# Redesigning a minibinder against endoribonuclease YbeY

The target is endoribonuclease YbeY from Caldalkalibacillus thermarum.

Target sequence: MIKVQIQDNHALLEEQHVRLLEELVATAARILNLGEGEISITLVNEEEIRELNRQYRNKDRPTDVLSFPMYEAEEWPQVLKTGEYLMLGDIIISVPRARAQAKELGHSFERELGFLLVHGLLHLVGYDHQDEESAQRMFQKQEDILSAHRLFR

Starting binder sequence: MDLLEEFLKKSKGDPKDAFIAVAIVVLRFLEENGASKKQIKRVERYLAIKFGLLSLNPNKFSYKKFRKKIRLILKAIGIDEKSIEEFLKKIIR

Modelled complex:
Amino acid sequence: MIKVQIQDNHALLEEQHVRLLEELVATAARILNLGEGEISITLVNEEEIRELNRQYRNKDRPTDVLSFPMYEAEEWPQVLKTGEYLMLGDIIISVPRARAQAKELGHSFERELGFLLVHGLLHLVGYDHQDEESAQRMFQKQEDILSAHRLFR
Amino acid sequence: MDLLEEFLKKSKGDPKDAFIAVAIVVLRFLEENGASKKQIKRVERYLAIKFGLLSLNPNKFSYKKFRKKIRLILKAIGIDEKSIEEFLKKIIR
């Protein structure tokens, strides 16, 4: 079981959304066959995520989600073999950006929030979308997790 | 009295200074206990991100929660539990 630690200093989310994030992590952990561990989720405004993006990614612009993995992608196979406690890392979500994107894309805030969480989580466990093949694998896994919660496109 | 303990006492009103002090001692502990360069770099990256997050809301810093995170990181790297607990006793009372 992956323990979820949420920091929402500005009360950007309602209780039902916090529960959604926790449930999505539980589903992702089951589908990905993850052992015991934890993940940190921080909810921020647009300026805060811009500052983190600038400081740690050298990109001075807002973004919707940042992921900071504990492990490099190539380390992941060995990490799973050890069976040790998993420190997955950090997912940072801009809630105002998620609300804006949900409106622009014509789907619910819950769908967008869930997508950003799952997308970020898959990055923490070594998925990427740098080429067509990896993007397809990541997309399929995202859909598997989201559809279990009826968060359809 | 331990130099770290004196520093933490002087920095107790500033969570960012306390975080930095503990982070330095953690990284030294890793070097002294044979952690690989890759493992040390991993912990450095983790601490840097946590510092950035702390900086967004310093008043929410919890030394107890930070100590628990350090324990888990050291265990995940493979440092034996006895060494971890002895180290944690020195930096956290």

The structures and the binding outcomes below are all computed, and no experiment stands behind them.

## I49Y, K50T and N57T

The first design changed three binder residues: I49Y and K50T in helix 3, and N57T in the loop after it. It is predicted to bind far more weakly than the starting design, which stayed the incumbent. Ile49 had packed against the target's Tyr56, Phe68 and Asp90. Lys50 had paired with Asp90 and hydrogen-bonded to Ser40, and Asn57 had hydrogen-bonded to Asn9. The model could not place the new interface with confidence. Threonine is short and uncharged, so losing the Lys50 charge may have contributed, but the three effects cannot be separated.

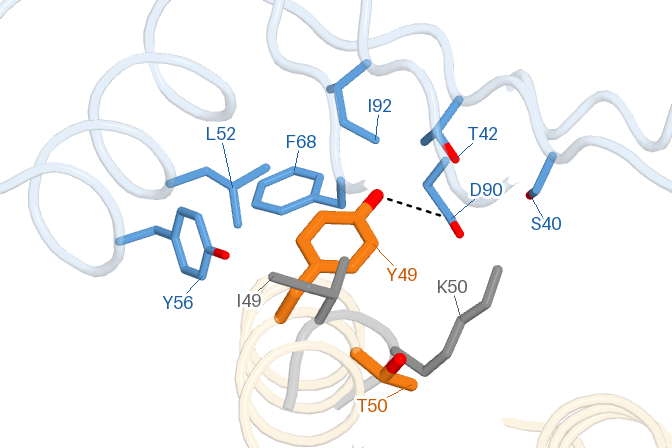
I49Y and K50T near the target's Ser40, Tyr56, Phe68 and Asp90, with the old side chains in gray, the new ones in orange and the target's residues in blue. Dashes in these pictures mark polar contacts in a single prediction; the text goes by what most predictions agree on, which may be fewer bonds.

## I49V and L72N

The next design paired I49V in helix 3 with L72N in helix 4. The pair is predicted to be neutral, and the incumbent was kept. Val49 still packed on the target's Phe68 and Asp90 but lost Tyr56, as might be expected of a slightly smaller side chain. Leu72 had packed on Tyr85 and Met87; Asn72 kept Met87 and gained a hydrogen bond to Glu38. Elsewhere, the binder's Lys69 lost its salt bridge with Glu38, and Asn57 its hydrogen bond to Asn9. Gains and losses may roughly have cancelled.

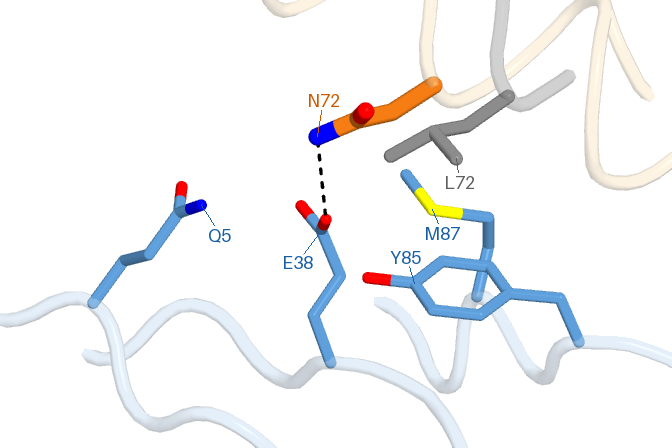
L72N beside the target's Gln5, Glu38, Tyr85 and Met87.

## F51M and L72F

Here F51M in helix 3 was combined with L72F in helix 4. This design is much less likely to bind, by the model, and was not carried forward. Phe51 had made only marginal contact with the target's Tyr56, and Met51 made none that lasted. Phe72 packed on Tyr85 and Met87, just as Leu72 had. The contacts therefore do not explain so large a drop, and neither substitution can be singled out.

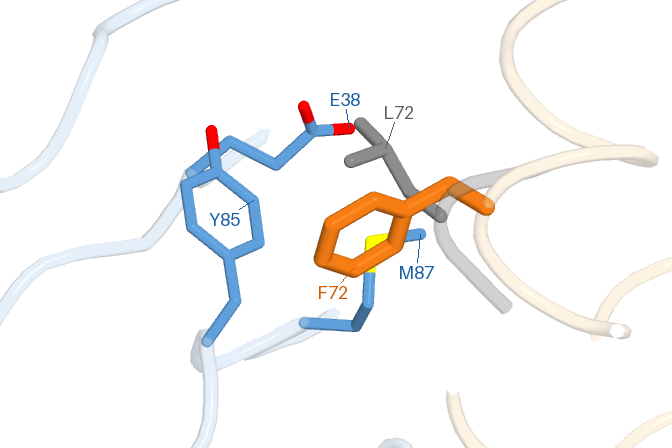
L72F beside the target's Glu38, Tyr85 and Met87.

## R42Y, Y46V and G52Y

All three substitutions in this design, R42Y, Y46V and G52Y, lie in helix 3. Together they are predicted to be strongly deleterious, so the incumbent stood. Arg42 had formed a salt bridge with the target's Glu75 while packing on Met70 and Tyr71. Tyr46 had packed on Met70 and Met87, and the backbone of Gly52 had hydrogen-bonded to Tyr56. No trustworthy arrangement emerged for the new side chains. Tyrosine cannot replace arginine's positive charge opposite Glu75, which is one plausible contributor among three.

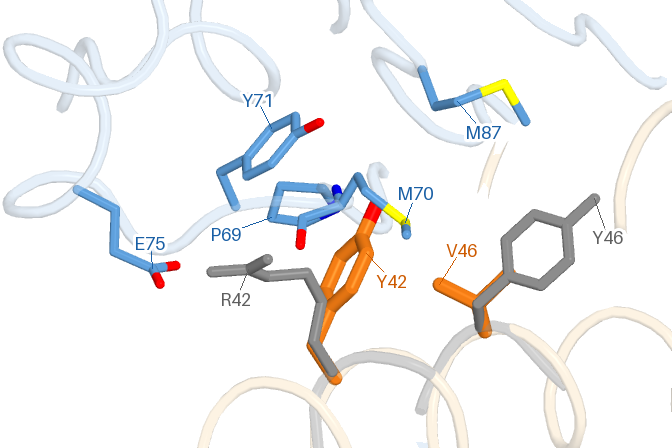
R42Y and Y46V, laid onto the earlier design's pose, near the target's Met70, Tyr71, Glu75 and Met87.

## I49Q

I49Q was a single substitution in the middle of helix 3. The design is expected to be a far weaker binder than the incumbent, which was retained. Ile49 had packed on the target's Tyr56, Phe68 and Asp90, whereas the model gave no reliable placement for Gln49. With nothing else changed, the drop belongs to this substitution. A likely reason is that glutamine's polar end is poorly suited to a place beside two aromatic rings.

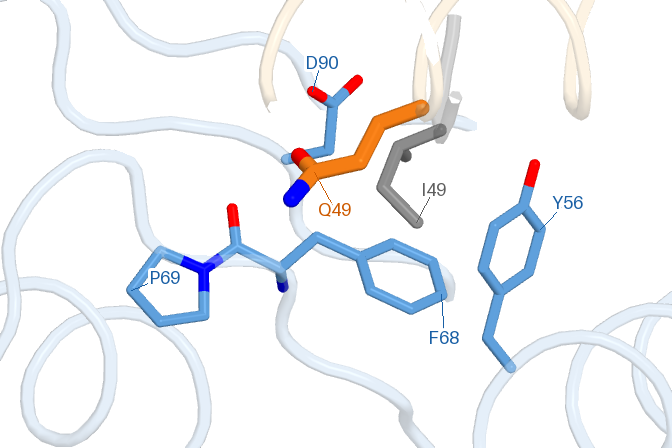
I49Q near the target's Tyr56, Phe68, Pro69 and Asp90.

## G52S

G52S, also in helix 3, was made alone. It is predicted to be beneficial, and it became the new incumbent. Gly52 had reached the target's Tyr56 only through a backbone hydrogen bond. Ser52 hydrogen-bonded to Tyr56 through its side chain and packed against it too. Small contacts disappeared elsewhere, between the binder's Leu56 and the target's Leu52, and between Ile73 and Met70. The gain probably reflects the hydroxyl group, a small polar feature that glycine lacks.

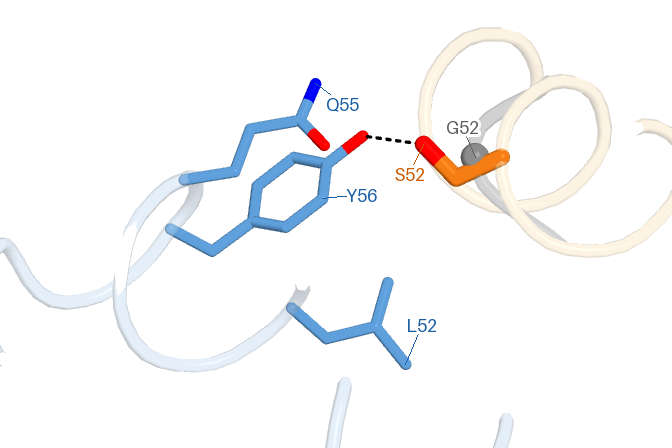
G52S near the target's Leu52, Gln55 and Tyr56.

## L53F

In the next design the only change was L53F, one position further along helix 3. It is predicted to bind much worse, and the G52S design remained the incumbent. Leu53 had packed on the target's Thr42 and Ile92. Phe53 kept both and added Leu52, so a count of neighbors would have suggested the opposite result. Perhaps the larger aromatic ring is too bulky for this spot, though the contacts do not show it directly.

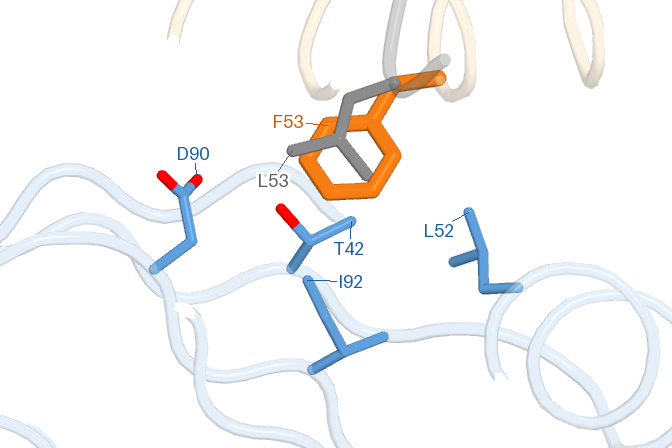
L53F near the target's Thr42, Leu52, Asp90 and Ile92.

## I73L

I73L exchanged one aliphatic side chain for another in helix 4. It is predicted to be neutral, and the incumbent did not change. In the G52S design, Ile73 only grazed the target's Met87; Leu73 packed on it more fully. The two side chains are equally greasy and similar in size, which may be why the extra contact made little difference.

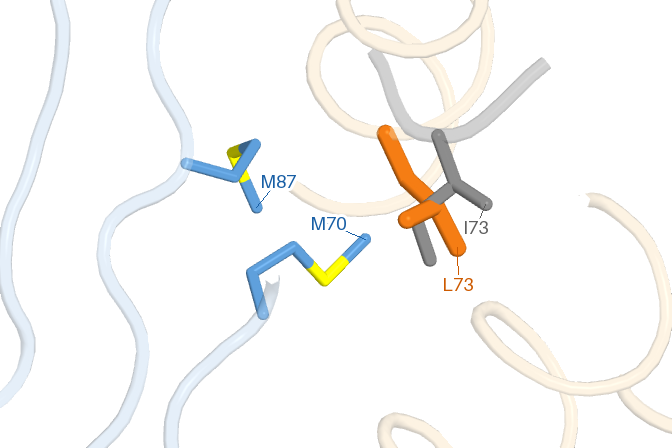
I73L near the target's Met70 and Met87.

## R42E and N57D

This design put acidic residues at two positions, R42E in helix 3 and N57D in the following loop. It is predicted to bind far more weakly, and was set aside. Arg42 had paired with the target's Glu75, packed on Met70 and Tyr71, and hydrogen-bonded to the backbone of Met70. Asn57 had packed on and hydrogen-bonded to Asn9. Neither replacement could be placed with confidence. Glu42 would set a negative charge where Arg42 had met one, so repulsion is a reasonable suspicion, but the share due to N57D is unknown.

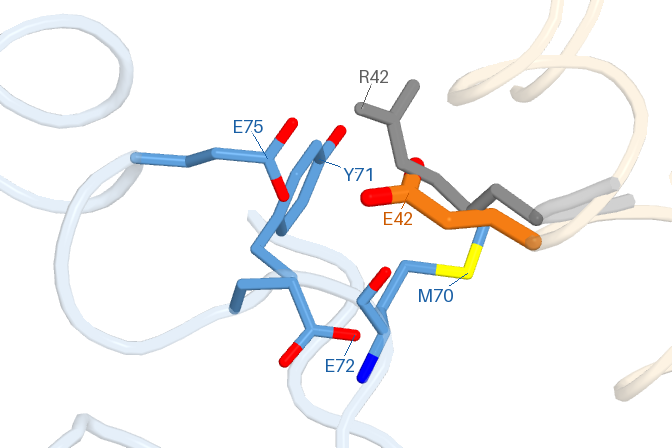
R42E, laid onto the earlier design's pose, near the target's Met70, Tyr71, Glu72 and Glu75.

## R42K and K60S

R42K, in helix 3, came with K60S, in the loop between helices 3 and 4. The model rates this design about level with the incumbent, which was kept. Lys42 held the salt bridge with the target's Glu75 but gave up the contacts with Met70 and Tyr71. Lys60 had scarcely met Asn9, and Ser60 touched nothing steadily. In helix 4, Ile73 picked up Met70 and Ala76 picked up Met87. Keeping the positive charge at position 42 may be what kept the design level.

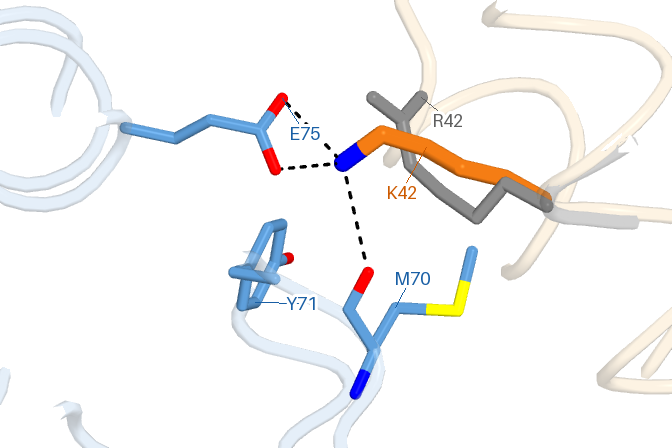
R42K near the target's Met70, Tyr71 and Glu75.

## R42K, I49V and K68R

Two substitutions in helix 3, R42K and I49V, were joined by K68R in helix 4. The combination is predicted to be neutral, so nothing was carried forward. Lys42 again paired with the target's Glu75, this time still packing on Met70. Val49 kept Tyr56, Phe68 and Asp90. Lys68 had made no steady contact; Arg68 formed a salt bridge with Glu38 and a hydrogen bond to Tyr85, though it also sat near the like-charged Lys3. That mixed electrostatic setting may have limited any benefit.

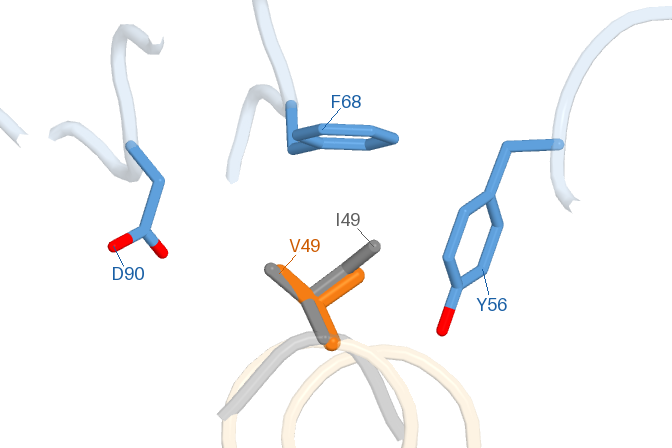
I49V near the target's Tyr56, Phe68 and Asp90.

## K50Q, K68R and L72I

This design combined K50Q in helix 3 with K68R and L72I in helix 4. It is predicted to bind better than the G52S design, and replaced it as the incumbent. Gln50 exchanged the salt bridge with the target's Asp90 for a hydrogen bond and dropped Ser40. Arg68 paired with Glu38, taking over from Lys69, while Ile72 packed on Tyr85 and Met87 as Leu72 had. Leu56, Asn57 and Lys60 also gained contacts, with Leu52, the backbone of Asn9 and Gln7. The new Arg68 charge pair may have helped, but no design isolates it.

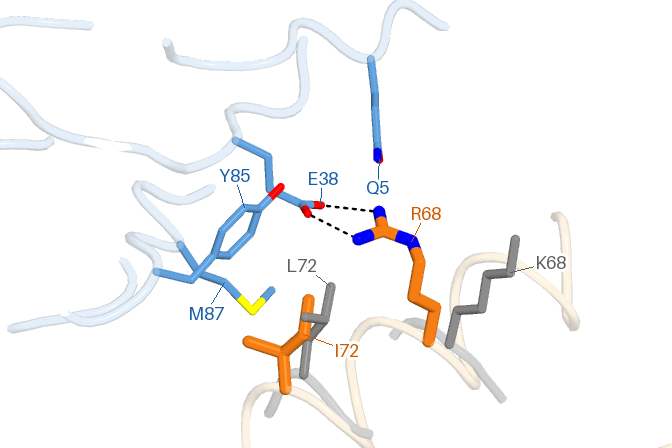
K68R and L72I near the target's Gln5, Glu38, Tyr85 and Met87.

## Y46R, I49R and Q50L

Y46R, I49R and Q50L all fell within helix 3. The design is expected to be a much weaker binder, and the incumbent stayed in place. Tyr46 had packed on the target's Met70 and Met87; Arg46 instead paired with Asp90. Arg49 still packed on Tyr56 and Phe68 and added a hydrogen bond to the backbone of Pro69. Leu50 lost the hydrogen bond to Asp90 and touched nothing steadily. One possible reason is that charged side chains replaced largely nonpolar packing, which the new polar contacts did not repay.

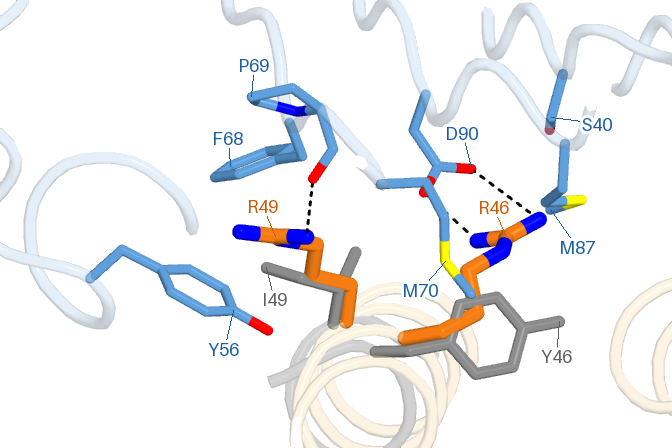
Y46R and I49R near the target's Tyr56, Phe68, Met70, Met87 and Asp90.

## K69V and I73Y

Two helix 4 positions changed here, K69V and I73Y. The pair is predicted to be deleterious, and was not kept. Lys69 had hydrogen-bonded to the target's Gln5 and Ser40 while packing on Met87; Val69 kept only Met87. Tyr73 also kept Met87 but lost Met70. In helix 3, Gln50 lost its hydrogen bond to Asp90, and Leu53 its contact with Ile92. Valine's side chain cannot hydrogen-bond, which probably accounts for part of the decline.

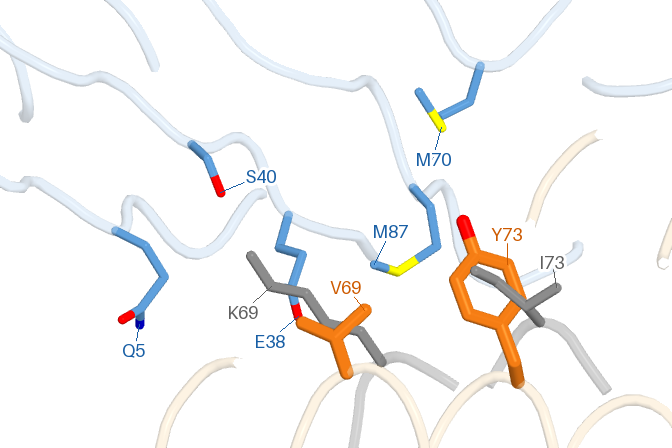
K69V and I73Y near the target's Gln5, Ser40, Met70 and Met87.

## I49M and K60F

I49M in helix 3 was paired with K60F in the loop. By the model this design is far less likely to bind, and the incumbent was unchanged. Met49 kept the target's Phe68 and gained Asp90 and Ile92, but lost Tyr56. Phe60 spread over Gln7, Asn9, Thr42, Val44 and Glu48, where Lys60 had packed on Gln7 alone. Meanwhile Gln50 lost Asp90, Leu53 lost Ile92 and Asn57 lost the backbone of Asn9. The bulky ring may have gained its neighbors at the expense of contacts elsewhere.

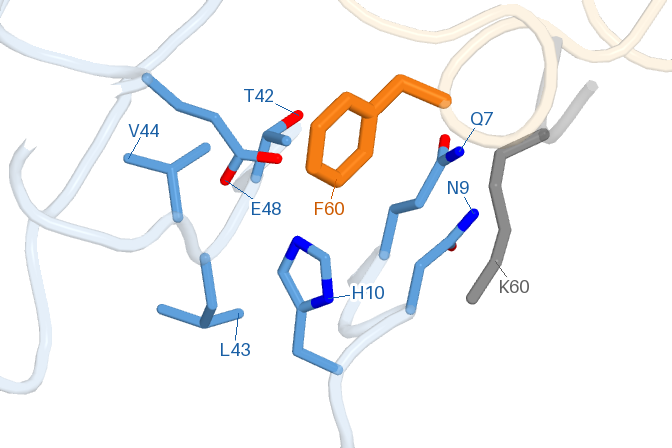
K60F, with the old binder laid onto the new pose, near the target's Gln7, Asn9, Thr42, Val44 and Glu48.

## S52M and K60H

S52M in helix 3 accompanied K60H in the loop. This design is predicted to bind worse than the incumbent, which was retained. Ser52 had hydrogen-bonded to the target's Gln55 and Tyr56; Met52 packed on Leu52, Tyr56 and Phe68 instead. His60 gained hydrogen bonds to Asn9 and Glu48. Against that, the backbone of Ala48 let go of Tyr56, and Gln50 of Asp90. Methionine cannot replace serine's hydroxyl, a likely part of the cost, although K60H may share it.

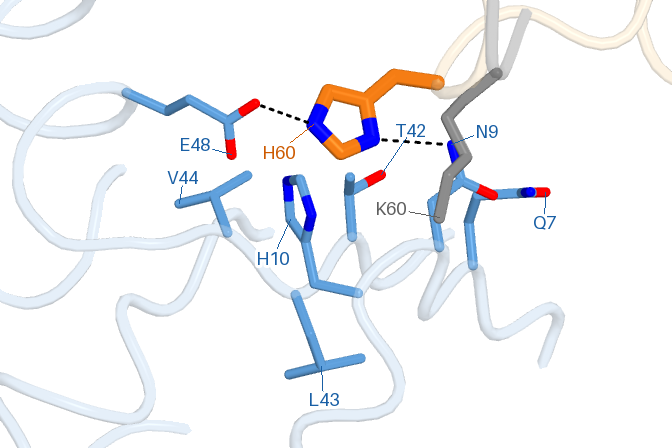
K60H, with the old binder laid onto the new pose, near the target's Asn9, Thr42, Val44 and Glu48.

## A48D and A76N

A48D in helix 3 was joined by A76N in helix 4. Together they are predicted to be beneficial, and this design became the incumbent. Asp48 kept the backbone hydrogen bond that Ala48 had made to the target's Tyr56, and its side chain added another. Ala76 had merely brushed Tyr71, whereas Asn76 hydrogen-bonded to Glu84 and to the backbone of Tyr85. Both alanines gave way to polar side chains able to hydrogen-bond, which probably underlies the gain, in proportions unknown.

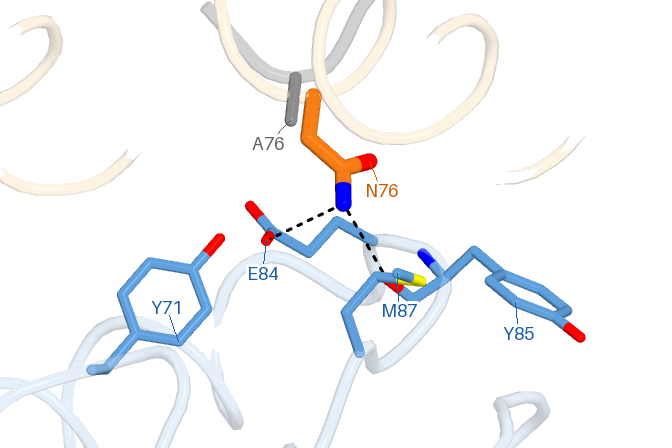
A76N near the target's Tyr71, Glu84, Tyr85 and Met87.

## R42H

R42H was a single substitution in helix 3. It is predicted to be strongly deleterious, and the incumbent stood. Arg42 had packed on the target's Met70 and Tyr71 and paired with Glu75; His42 kept only Met70. Histidine is shorter than arginine and often uncharged, which probably explains the lost salt bridge.

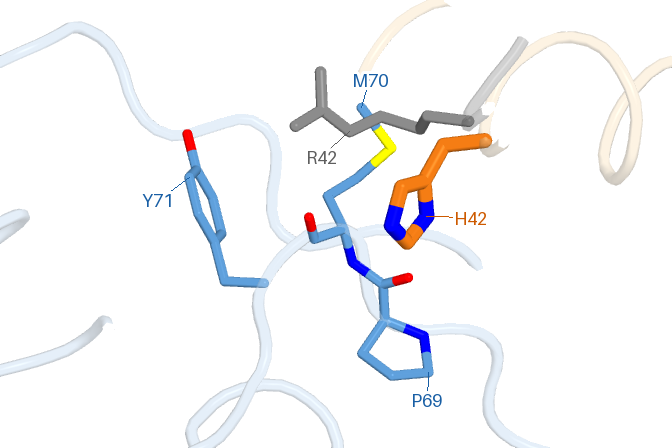
R42H, with the old binder laid onto the new pose, near the target's Pro69, Met70 and Tyr71.

## The final design

The overall best is the A48D and A76N design, which also carries G52S, K50Q, K68R and L72I. It is predicted to bind far better than the starting design, with a confidently modelled interface.

Final binder sequence: MDLLEEFLKKSKGDPKDAFIAVAIVVLRFLEENGASKKQIKRVERYLDIQFSLLSLNPNKFSYKKFRRKIRIILKNIGIDEKSIEEFLKKIIR

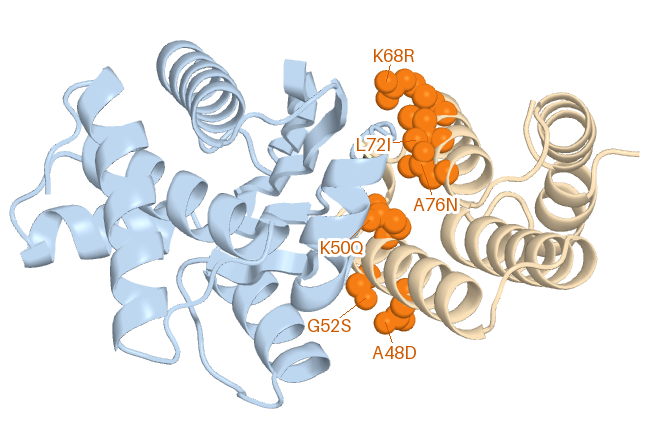
The whole final complex, with the target in pale blue, the binder in pale orange and the side chains that differ from the start as orange spheres.

## What this target wants from a binder

The predictions favor a helix 3 with a greasy center and charged or polar surroundings. Position 49, against the target's Tyr56 and Phe68, suits a branched aliphatic side chain: valine held level in two combinations, while glutamine alone was strongly deleterious. Tyrosine, arginine and methionine appeared only in combinations that did much worse. Leucine is favored at 53, where phenylalanine alone was costly.

Position 42 calls for a long, positively charged side chain facing Glu75. Lysine stayed neutral in two combinations, histidine alone failed badly, and glutamate and tyrosine featured in poor ones. Nearby, Lys38 and Arg45 pair with Glu75 and Glu72, but neither was varied.

Around Tyr56, small or polar groups look best. Serine at 52 helped by itself, and aspartate at 48 came with a gain shared with Asn76. Gln50, facing Asp90, belonged to an improved trio, while threonine and leucine there appeared in much weaker designs.

In helix 4, position 72 accepts leucine or isoleucine against Tyr85 and Met87, and asparagine was tolerated in one pair; phenylalanine is doubtful. Isoleucine or leucine serves at 73. Arg68 toward Glu38, Lys69 toward Gln5 and Ser40, and Asn76 toward Glu84 all look worth keeping, though none was isolated. In the loop, Asn57 is the safer choice beside Asn9, and bulk at position 60 is suspect.

The broad caution is that more contacts did not always mean a better prediction: L53F and K60F both gained neighbors in designs that fell far behind.